The target was a DUF6894 family protein from Methylobacterium crusticola.

Target sequence: MPRFYFDLREGTQFTADEEGLDYPDLDAAEREAMLVAAEIAKDQLPRGRVREIAVDLRDQHGLRLLTATVSLRIEPAHSRRTARPRLNPATRPGSR

Starting antibody Fv, numbered sequentially along each chain: VH: DVQLQESGPSLVKPSQTLSLTCSVTGDSITNDQWSWIRKFPGNRLEYMGYVNFDGDTGYNPSLKSRISITRDTSKNQYYLDLNSVTTEDTATYYCANPSSGYWGQGTLVTVSA VL: DIVLTQSPATLSVTPGNSVSLSCRASQSVDRILHWYQQKSHESPRLLIKFASTLNSGIPSRFSGSGSGTDFTLSINSVETEDFGMYFCQQLSSLPFTFGGGTKLEIK

Computed backbone of the complex, before any changes:
Amino acid sequence: MPRFYFDLREGTQFTADEEGLDYPDLDAAEREAMLVAAEIAKDQLPRGRVREIAVDLRDQHGLRLLTATVSLRIEPAHSRRTARPRLNPATRPGSR
Amino acid sequence: DVQLQESGPSLVKPSQTLSLTCSVTGDSITNDQWSWIRKFPGNRLEYMGYVNFDGDTGYNPSLKSRISITRDTSKNQYYLDLNSVTTEDTATYYCANPSSGYWGQGTLVTVSA
Amino acid sequence: DIVLTQSPATLSVTPGNSVSLSCRASQSVDRILHWYQQKSHESPRLLIKFASTLNSGIPSRFSGSGSGTDFTLSINSVETEDFGMYFCQQLSSLPFTFGGGTKLEIK
Repeated sequence: MPRFYFDLREGTQFTADEEGLDYPDLDAAEREAMLVAAEIAKDQLPRGRVREIAVDLRDQHGLRLLTATVSLRIEPAHSRRTARPRLNPATRPGSR
Repeated sequence: DVQLQESGPSLVKPSQTLSLTCSVTGDSITNDQWSWIRKFPGNRLEYMGYVNFDGDTGYNPSLKSRISITRDTSKNQYYLDLNSVTTEDTATYYCANPSSGYWGQGTLVTVSA
Repeated sequence: DIVLTQSPATLSVTPGNSVSLSCRASQSVDRILHWYQQKSHESPRLLIKFASTLNSGIPSRFSGSGSGTDFTLSINSVETEDFGMYFCQQLSSLPFTFGGGTKLEIK
């Protein structure tokens, strides 16, 4: 089975995978990259320290294959049903 | 954007070493994989080899006894040395980066007595 | 070495029509296959990476499909700037071999 390497990016923090893991093909490795990105994002993004988690997938030759990225965006709700457009009266810090 | 530029002699005598330089701008060569590829008369492309982000190399087995790919990270350059050339090594030589899909402009090297 | 067989060797087409170019590998290359265009006196231009991913800046009339041994590059509504040579390359196993090319020319 070919070996794939899963480098992690957490905001400005970069962690290279030096060991790798064996998967039967790129589709299997891609699914793992997505799963790892989602699992780390679930743990890290709600803490508010970083806005995105990325997993960079490399093969045994060092070729970059893909990047799985998970980001969290929270947008304030705005009333637009019957009101004229006007400035948002406030942005609430930590409203999430 | 990443840009690659080949430089070196256009004429080499048989049995000599063909030496080429690829100058890379727009990214550090320590961030990616960098390749040499040649195109023979008649439009046949041959992959020659790579140097990786960490300096490891991989060569076409058909060239392994004659090829060396090296780099100088302080100059952001990587190099091709092909030993013991014959007229069958006459080709256009490209440096290339598979991740970005950028290739240099190519340099024709003629091997002739 | 993995042999990539491209067919047809030459494909004549009237602009506006659609075409498909074939690349067949002698053994599985997964989907680790790139498609390039090369016009006369120019360097190769990456069109499709990893069998089906359109490279940045490439028109959406280009698409790729396939996995394993059989791959197709499709061009919907060929334009006059599309004429030239097309190559496939596998990057699954060293040496990262190229196909022999398909010449796309005006009918």

All structures and outcomes here were computed, and none was checked by experiment.

The first mutant combined VH S99V in CDR-H3 with VL F50H in CDR-L2. S99 had grazed target L63 and R64, while F50 had rested on L63 and L65. The pair was predicted to reduce affinity and was not kept. V99 packed against target L63, and H50 against L26 and L65. A polar imidazole may have suited these leucines poorly, although the valine could equally have been responsible.

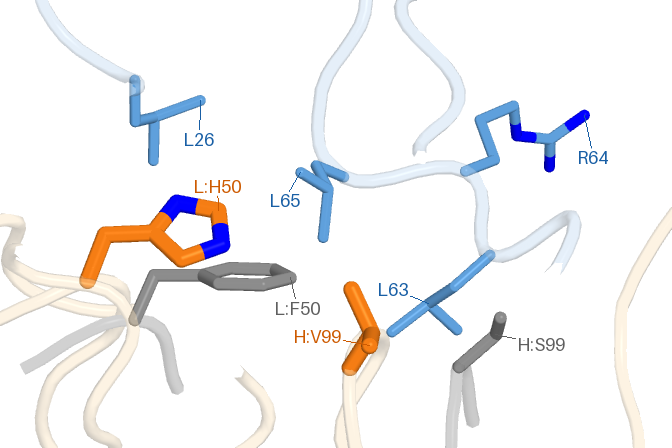
VL F50H and VH S99V beside target L26, L63, R64 and L65, with old side chains gray, new ones orange and target residues blue. Only one of the repeated predictions is pictured each time, with dashes for its possible hydrogen bonds; some don't hold up in repeat predictions, and the text doesn't count them.

VH D32G and Y50H came with VL L94V. D32, in CDR-H1, had lain at the edge of target R64. Y50, in CDR-H2, had packed and hydrogen-bonded with target H61, which L94 in CDR-L3 only brushed. Modelled binding was weaker than for the starting design. H50 bonded to the H61 backbone and V94 packed on that residue, but VH N31 lost its backbone hydrogen bond to R64. These mixed changes offered no clear explanation.

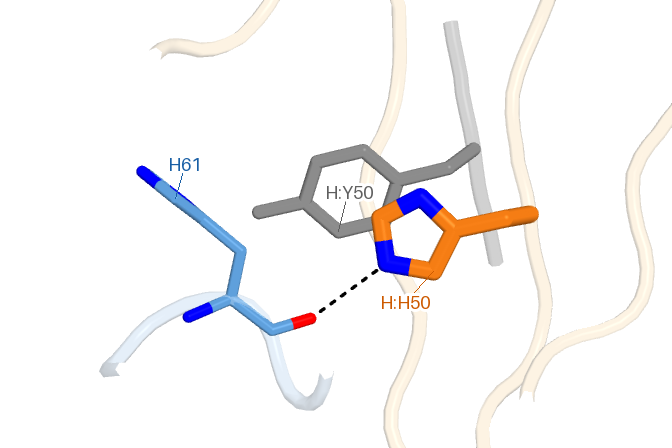
VH Y50H beside target H61.

VH Y50A shortened the tyrosine at target H61, while VL R31F replaced a CDR-L1 arginine that had lain against target L26 and formed salt bridges with D27 and E30. Predicted binding went down sharply, and no reliable complex emerged. Phenylalanine cannot pair with carboxylates, and alanine offers little surface, so either substitution may have removed an anchor.

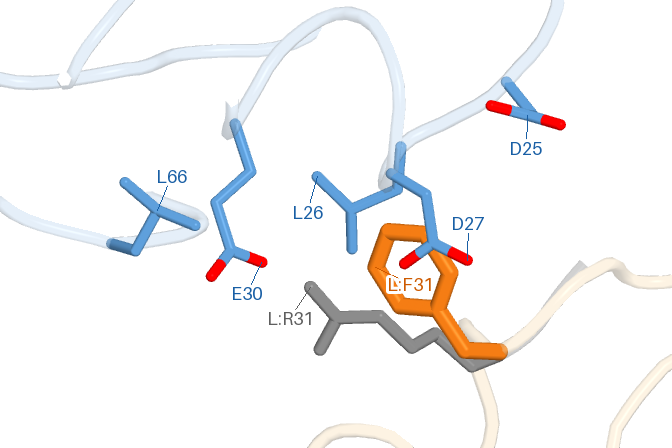
VL R31F overlaid on the earlier pose, with target D25, L26, D27, E30 and L66.

VH D32E lengthened the acid near target R64, and VH F53L replaced the CDR-H2 ring that had packed on target R58. This mutant was computed to be affinity-reducing. E32 made a salt bridge with R64, but L53 settled against G62 instead of R58. An aromatic face suits arginine's flat guanidinium group, and its loss may have outweighed the new ion pair.

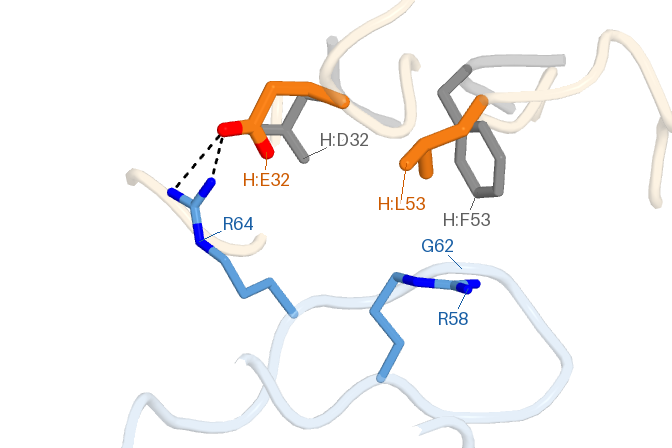
VH F53L and D32E with target R58, G62 and R64.

VH D32Y and VL S92D, the latter in CDR-L3, altered residues in only glancing contact with target R64 and H61, respectively. Binding was expected to be much weaker, and the antibody could not be placed with confidence. The slight original contacts did not explain so large an effect.

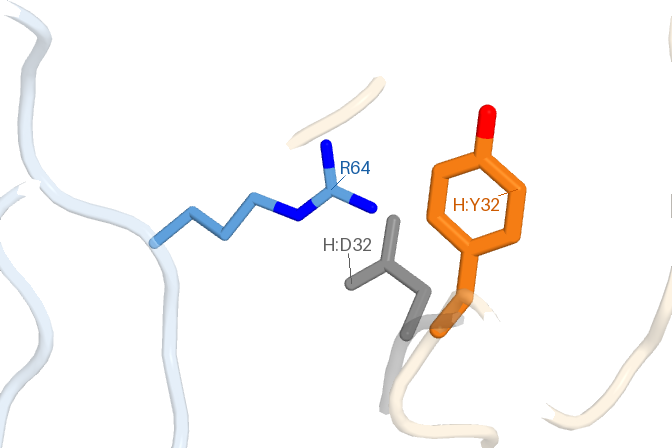
VH D32Y overlaid on the earlier pose, with target R64.

VH Y50L, F53K and S99W changed the rings touching target H61 and R58, and the serine bordering L63 and R64. Predicted binding fell steeply, again without a dependable pose. Lysine near target arginines could have been repelled, and tryptophan may have been too bulky for the serine's place.

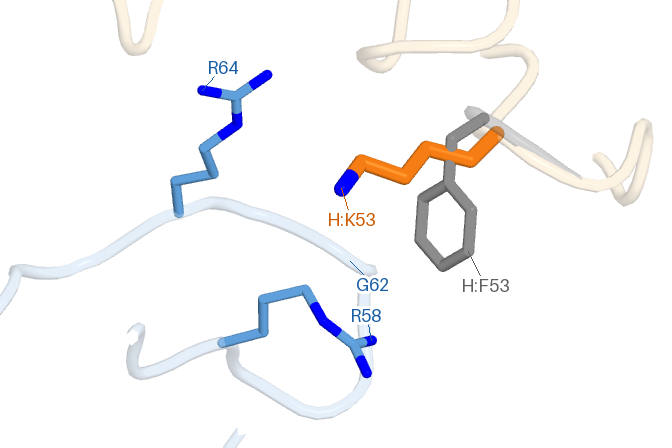
VH F53K overlaid on the earlier pose, with target R58, G62 and R64.

VL F50M and F96Y replaced two phenylalanines, the first on target L63 and L65, the second, in CDR-L3, on H61. The pair was predicted to enhance affinity, and this mutant became the best design so far. M50 packed on target L26 and Y96 on L63. VH S99 gained a hydrogen bond to the R64 backbone as VH N31 lost its own, VH Y50 bonded to the H61 backbone, and VH Q33 packed on L63. Flexible, nonpolar methionine may have helped the loops settle around the leucines, though its effect could not be separated from the tyrosine's.

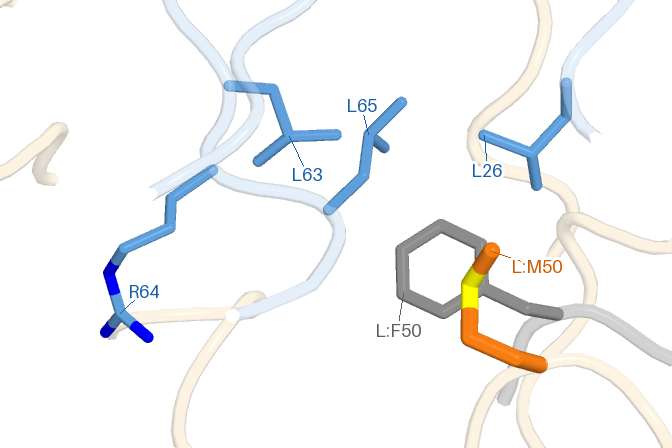
VL F50M with target L26, L63, R64 and L65.

On that background, VH S99G was combined with VL L94I and Y96F. S99 had packed and hydrogen-bonded with target R64, L94 had skimmed H61, and Y96 had lain on L63. Modelled binding was far weaker. G99 kept only faint contact, I94 remained peripheral, and F96 returned to H61. Although VH N31 recovered its bond to R64, removing the serine and tyrosine hydroxyls may have undone the favorable arrangement.

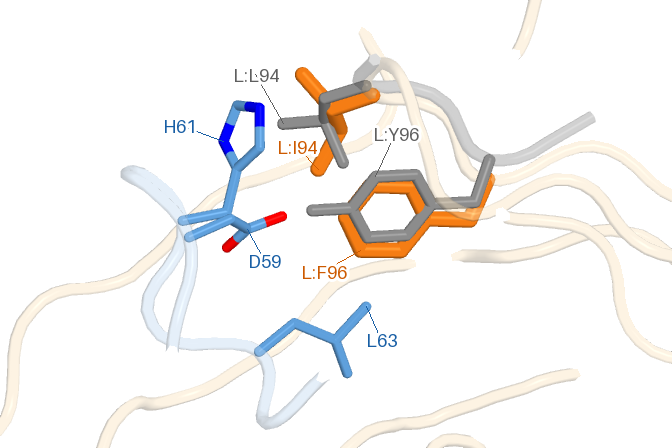
VL Y96F and L94I with target D59, H61 and L63.

VH D32I and N52L made two polar positions hydrophobic. In the best design so far, D32 formed a salt bridge with target R64, and N52 in CDR-H2 hydrogen-bonded to the H61 backbone. Computed binding dropped a long way. I32 merely grazed target G62, while L52 packed on H61 and G62. VH Y50 and VL D30 lost hydrogen bonds to the target backbone, and VH F53 left R58. Nonpolar packing apparently could not replace the polar contacts positioning the loops.

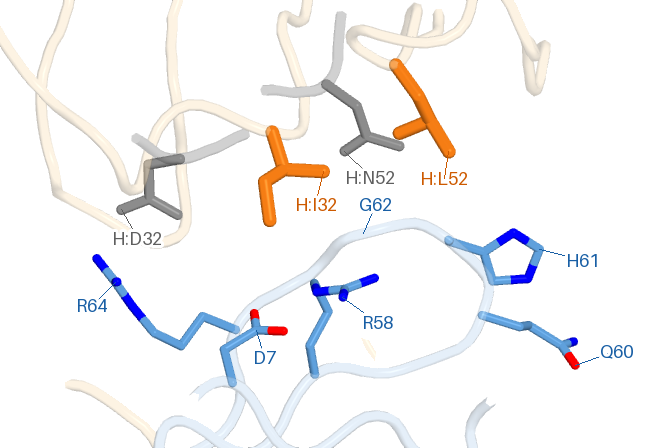
VH N52L and D32I with target D7, R58, Q60, H61, G62 and R64.

VH N52D and F53V altered the neighbors that held the target H61 backbone and R58. The predicted effect was strongly affinity-reducing. Both new residues barely reached the target, and VL D30 lost its bond to the L26 backbone. Aspartate lacks asparagine's hydrogen-bond donor, and valine was probably too short to cover R58.

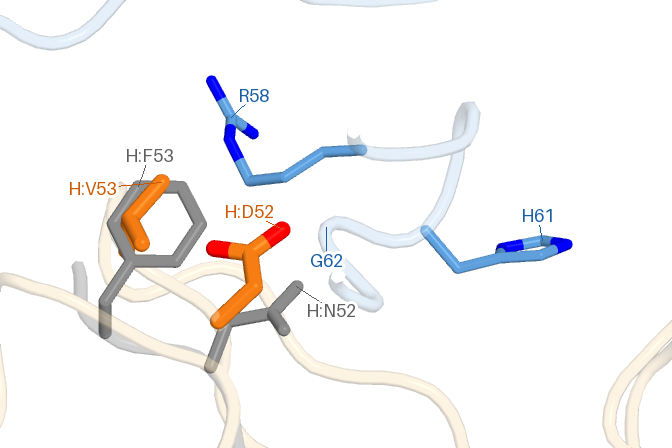
VH N52D and F53V with target R58, H61 and G62.

VH S99R and VL Y96S exchanged the serine bonded to target R64 and the tyrosine packed on L63. Binding was predicted to be much weaker, with no trustworthy pose. The mutant plausibly suffered from placing one arginine beside another, from losing the ring against L63, or both.

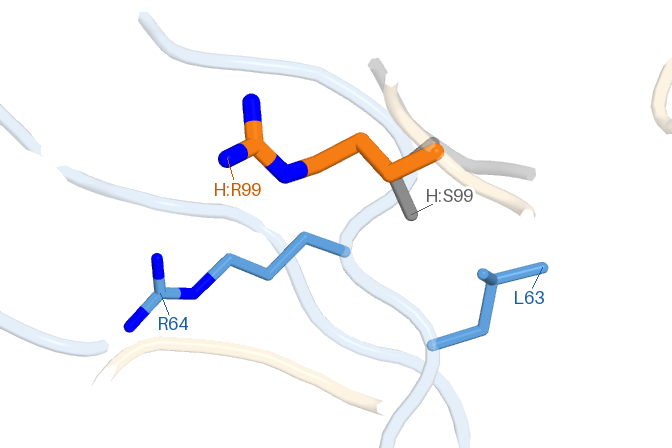
VH S99R with target L63 and R64.

VH Y50H and VL L94V returned, now with VH S100D in CDR-H3. Y50 had packed on target H61 and bonded to its backbone, L94 had brushed H61, and S100 had just reached R64. Predicted binding went up, and all three mutations were carried forward. D100 formed a salt bridge with R64, H50 retained the backbone bond, and V94 packed on H61. VH P98 met target L63 as VL Y96 left it. The new charge pair was a plausible contributor, since the other two mutations had appeared in a weaker mutant, but the background had also changed.

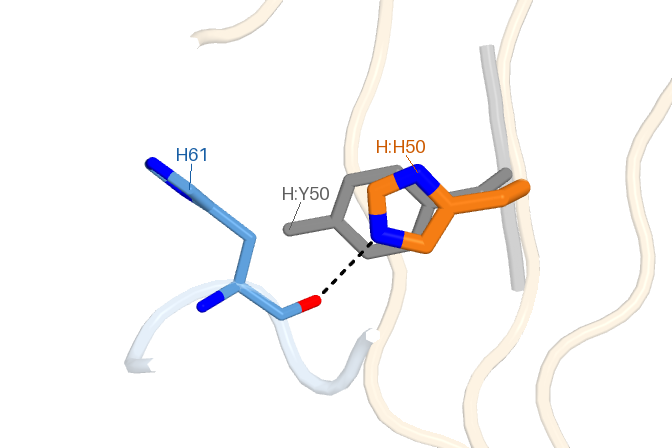
VH Y50H beside target H61.

VH N97F in CDR-H3 was joined by VL D30E in CDR-L1 and L91F in CDR-L3. N97 had grazed target R64, D30 had bonded to the L26 backbone, and L91 had packed on L63. The combination was computed to reduce affinity greatly. The replacements kept those contacts, but E30 lay close to target D25, and VH H50 lost its bond to H61. Repulsion between the acids, or displacement by the added rings, may have been the cause.

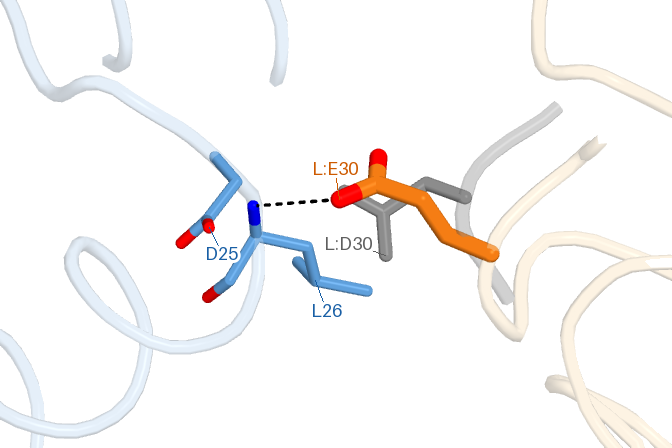
VL D30E with target D25 and L26.

VH D32G and P98L replaced an aspartate salt-bridged to target R64 and a CDR-H3 proline packed on L63. Modelled binding was stronger, making this the best design so far. G32 had no stable target contact, L98 only skimmed L63, and VH Q33 gained packing on G62. The contacts did not readily explain the improvement. With VH D100 also paired to R64, the acid at VH 32 may have become dispensable.

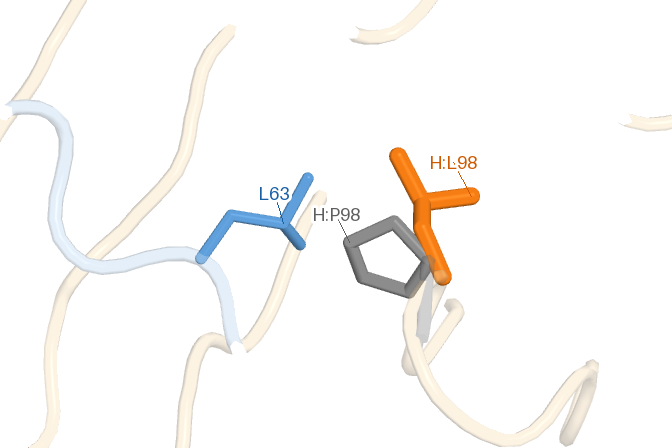
VH P98L beside target L63.

VH N52L was next paired with VL R31Q. N52 had bonded to the target H61 backbone and packed on G62, while R31 had engaged L26, D27 and E30. Predicted binding went down substantially. L52 kept only the G62 packing, Q31 made a hydrogen bond to D27, and VL D30 lost its bond to L26. A neutral amide was probably a poor substitute for a cation between two acids, and leucine again could not supply the backbone bond.

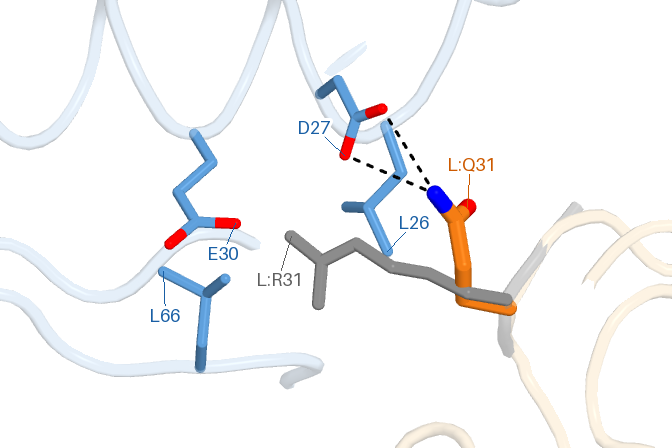
VL R31Q with target L26, D27, E30 and L66.

VH S99D and VL R31W replaced the serine at target R64 and the arginine bridging D27 and E30. The mutant was predicted to be strongly affinity-reducing and yielded no credible pose. Tryptophan, like the other uncharged replacements at VL 31, could not form the salt bridges, though the aspartate may also have contributed.

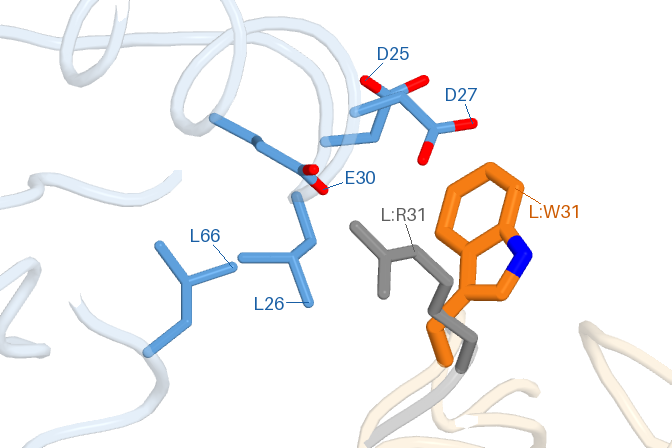
VL R31W overlaid on the earlier pose, with target D25, L26, D27, E30 and L66.

The overall best design carried VH D32G, Y50H, P98L and S100D with VL F50M, L94V and F96Y. Its interface was modelled with confidence, and its predicted binding was far better than at the start.

Final sequence: VH: DVQLQESGPSLVKPSQTLSLTCSVTGDSITNGQWSWIRKFPGNRLEYMGHVNFDGDTGYNPSLKSRISITRDTSKNQYYLDLNSVTTEDTATYYCANLSDGYWGQGTLVTVSA VL: DIVLTQSPATLSVTPGNSVSLSCRASQSVDRILHWYQQKSHESPRLLIKMASTLNSGIPSRFSGSGSGTDFTLSINSVETEDFGMYFCQQLSSVPYTFGGGTKLEIK

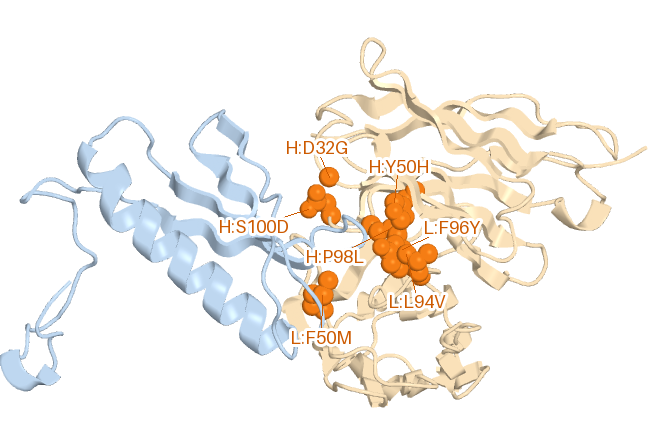
The final complex, with the target pale blue, the binder pale orange and the side chains that differ from the start as orange spheres.

The predictions favored complementary charges at two sites: VL R31 against target D27 and E30, and VH D100 against R64. They favored polar side chains able to bond to the target backbone, with VH Q33, H50 and N52 at H61, the small VH S99 at R64, and VL D30 at L26. An aromatic VH F53 covered R58, while aliphatic VL I32 and M50 met L65, VL L91 met L63, and VL V94 met H61. Because mutations always came in groups, individual preferences remained inferences. Still, every mutant that replaced VL R31 or VH N52, F53 or S99 fared worse, and the models argued for keeping these residues and against extending an acid toward target D25 or placing a cation beside R58 or R64.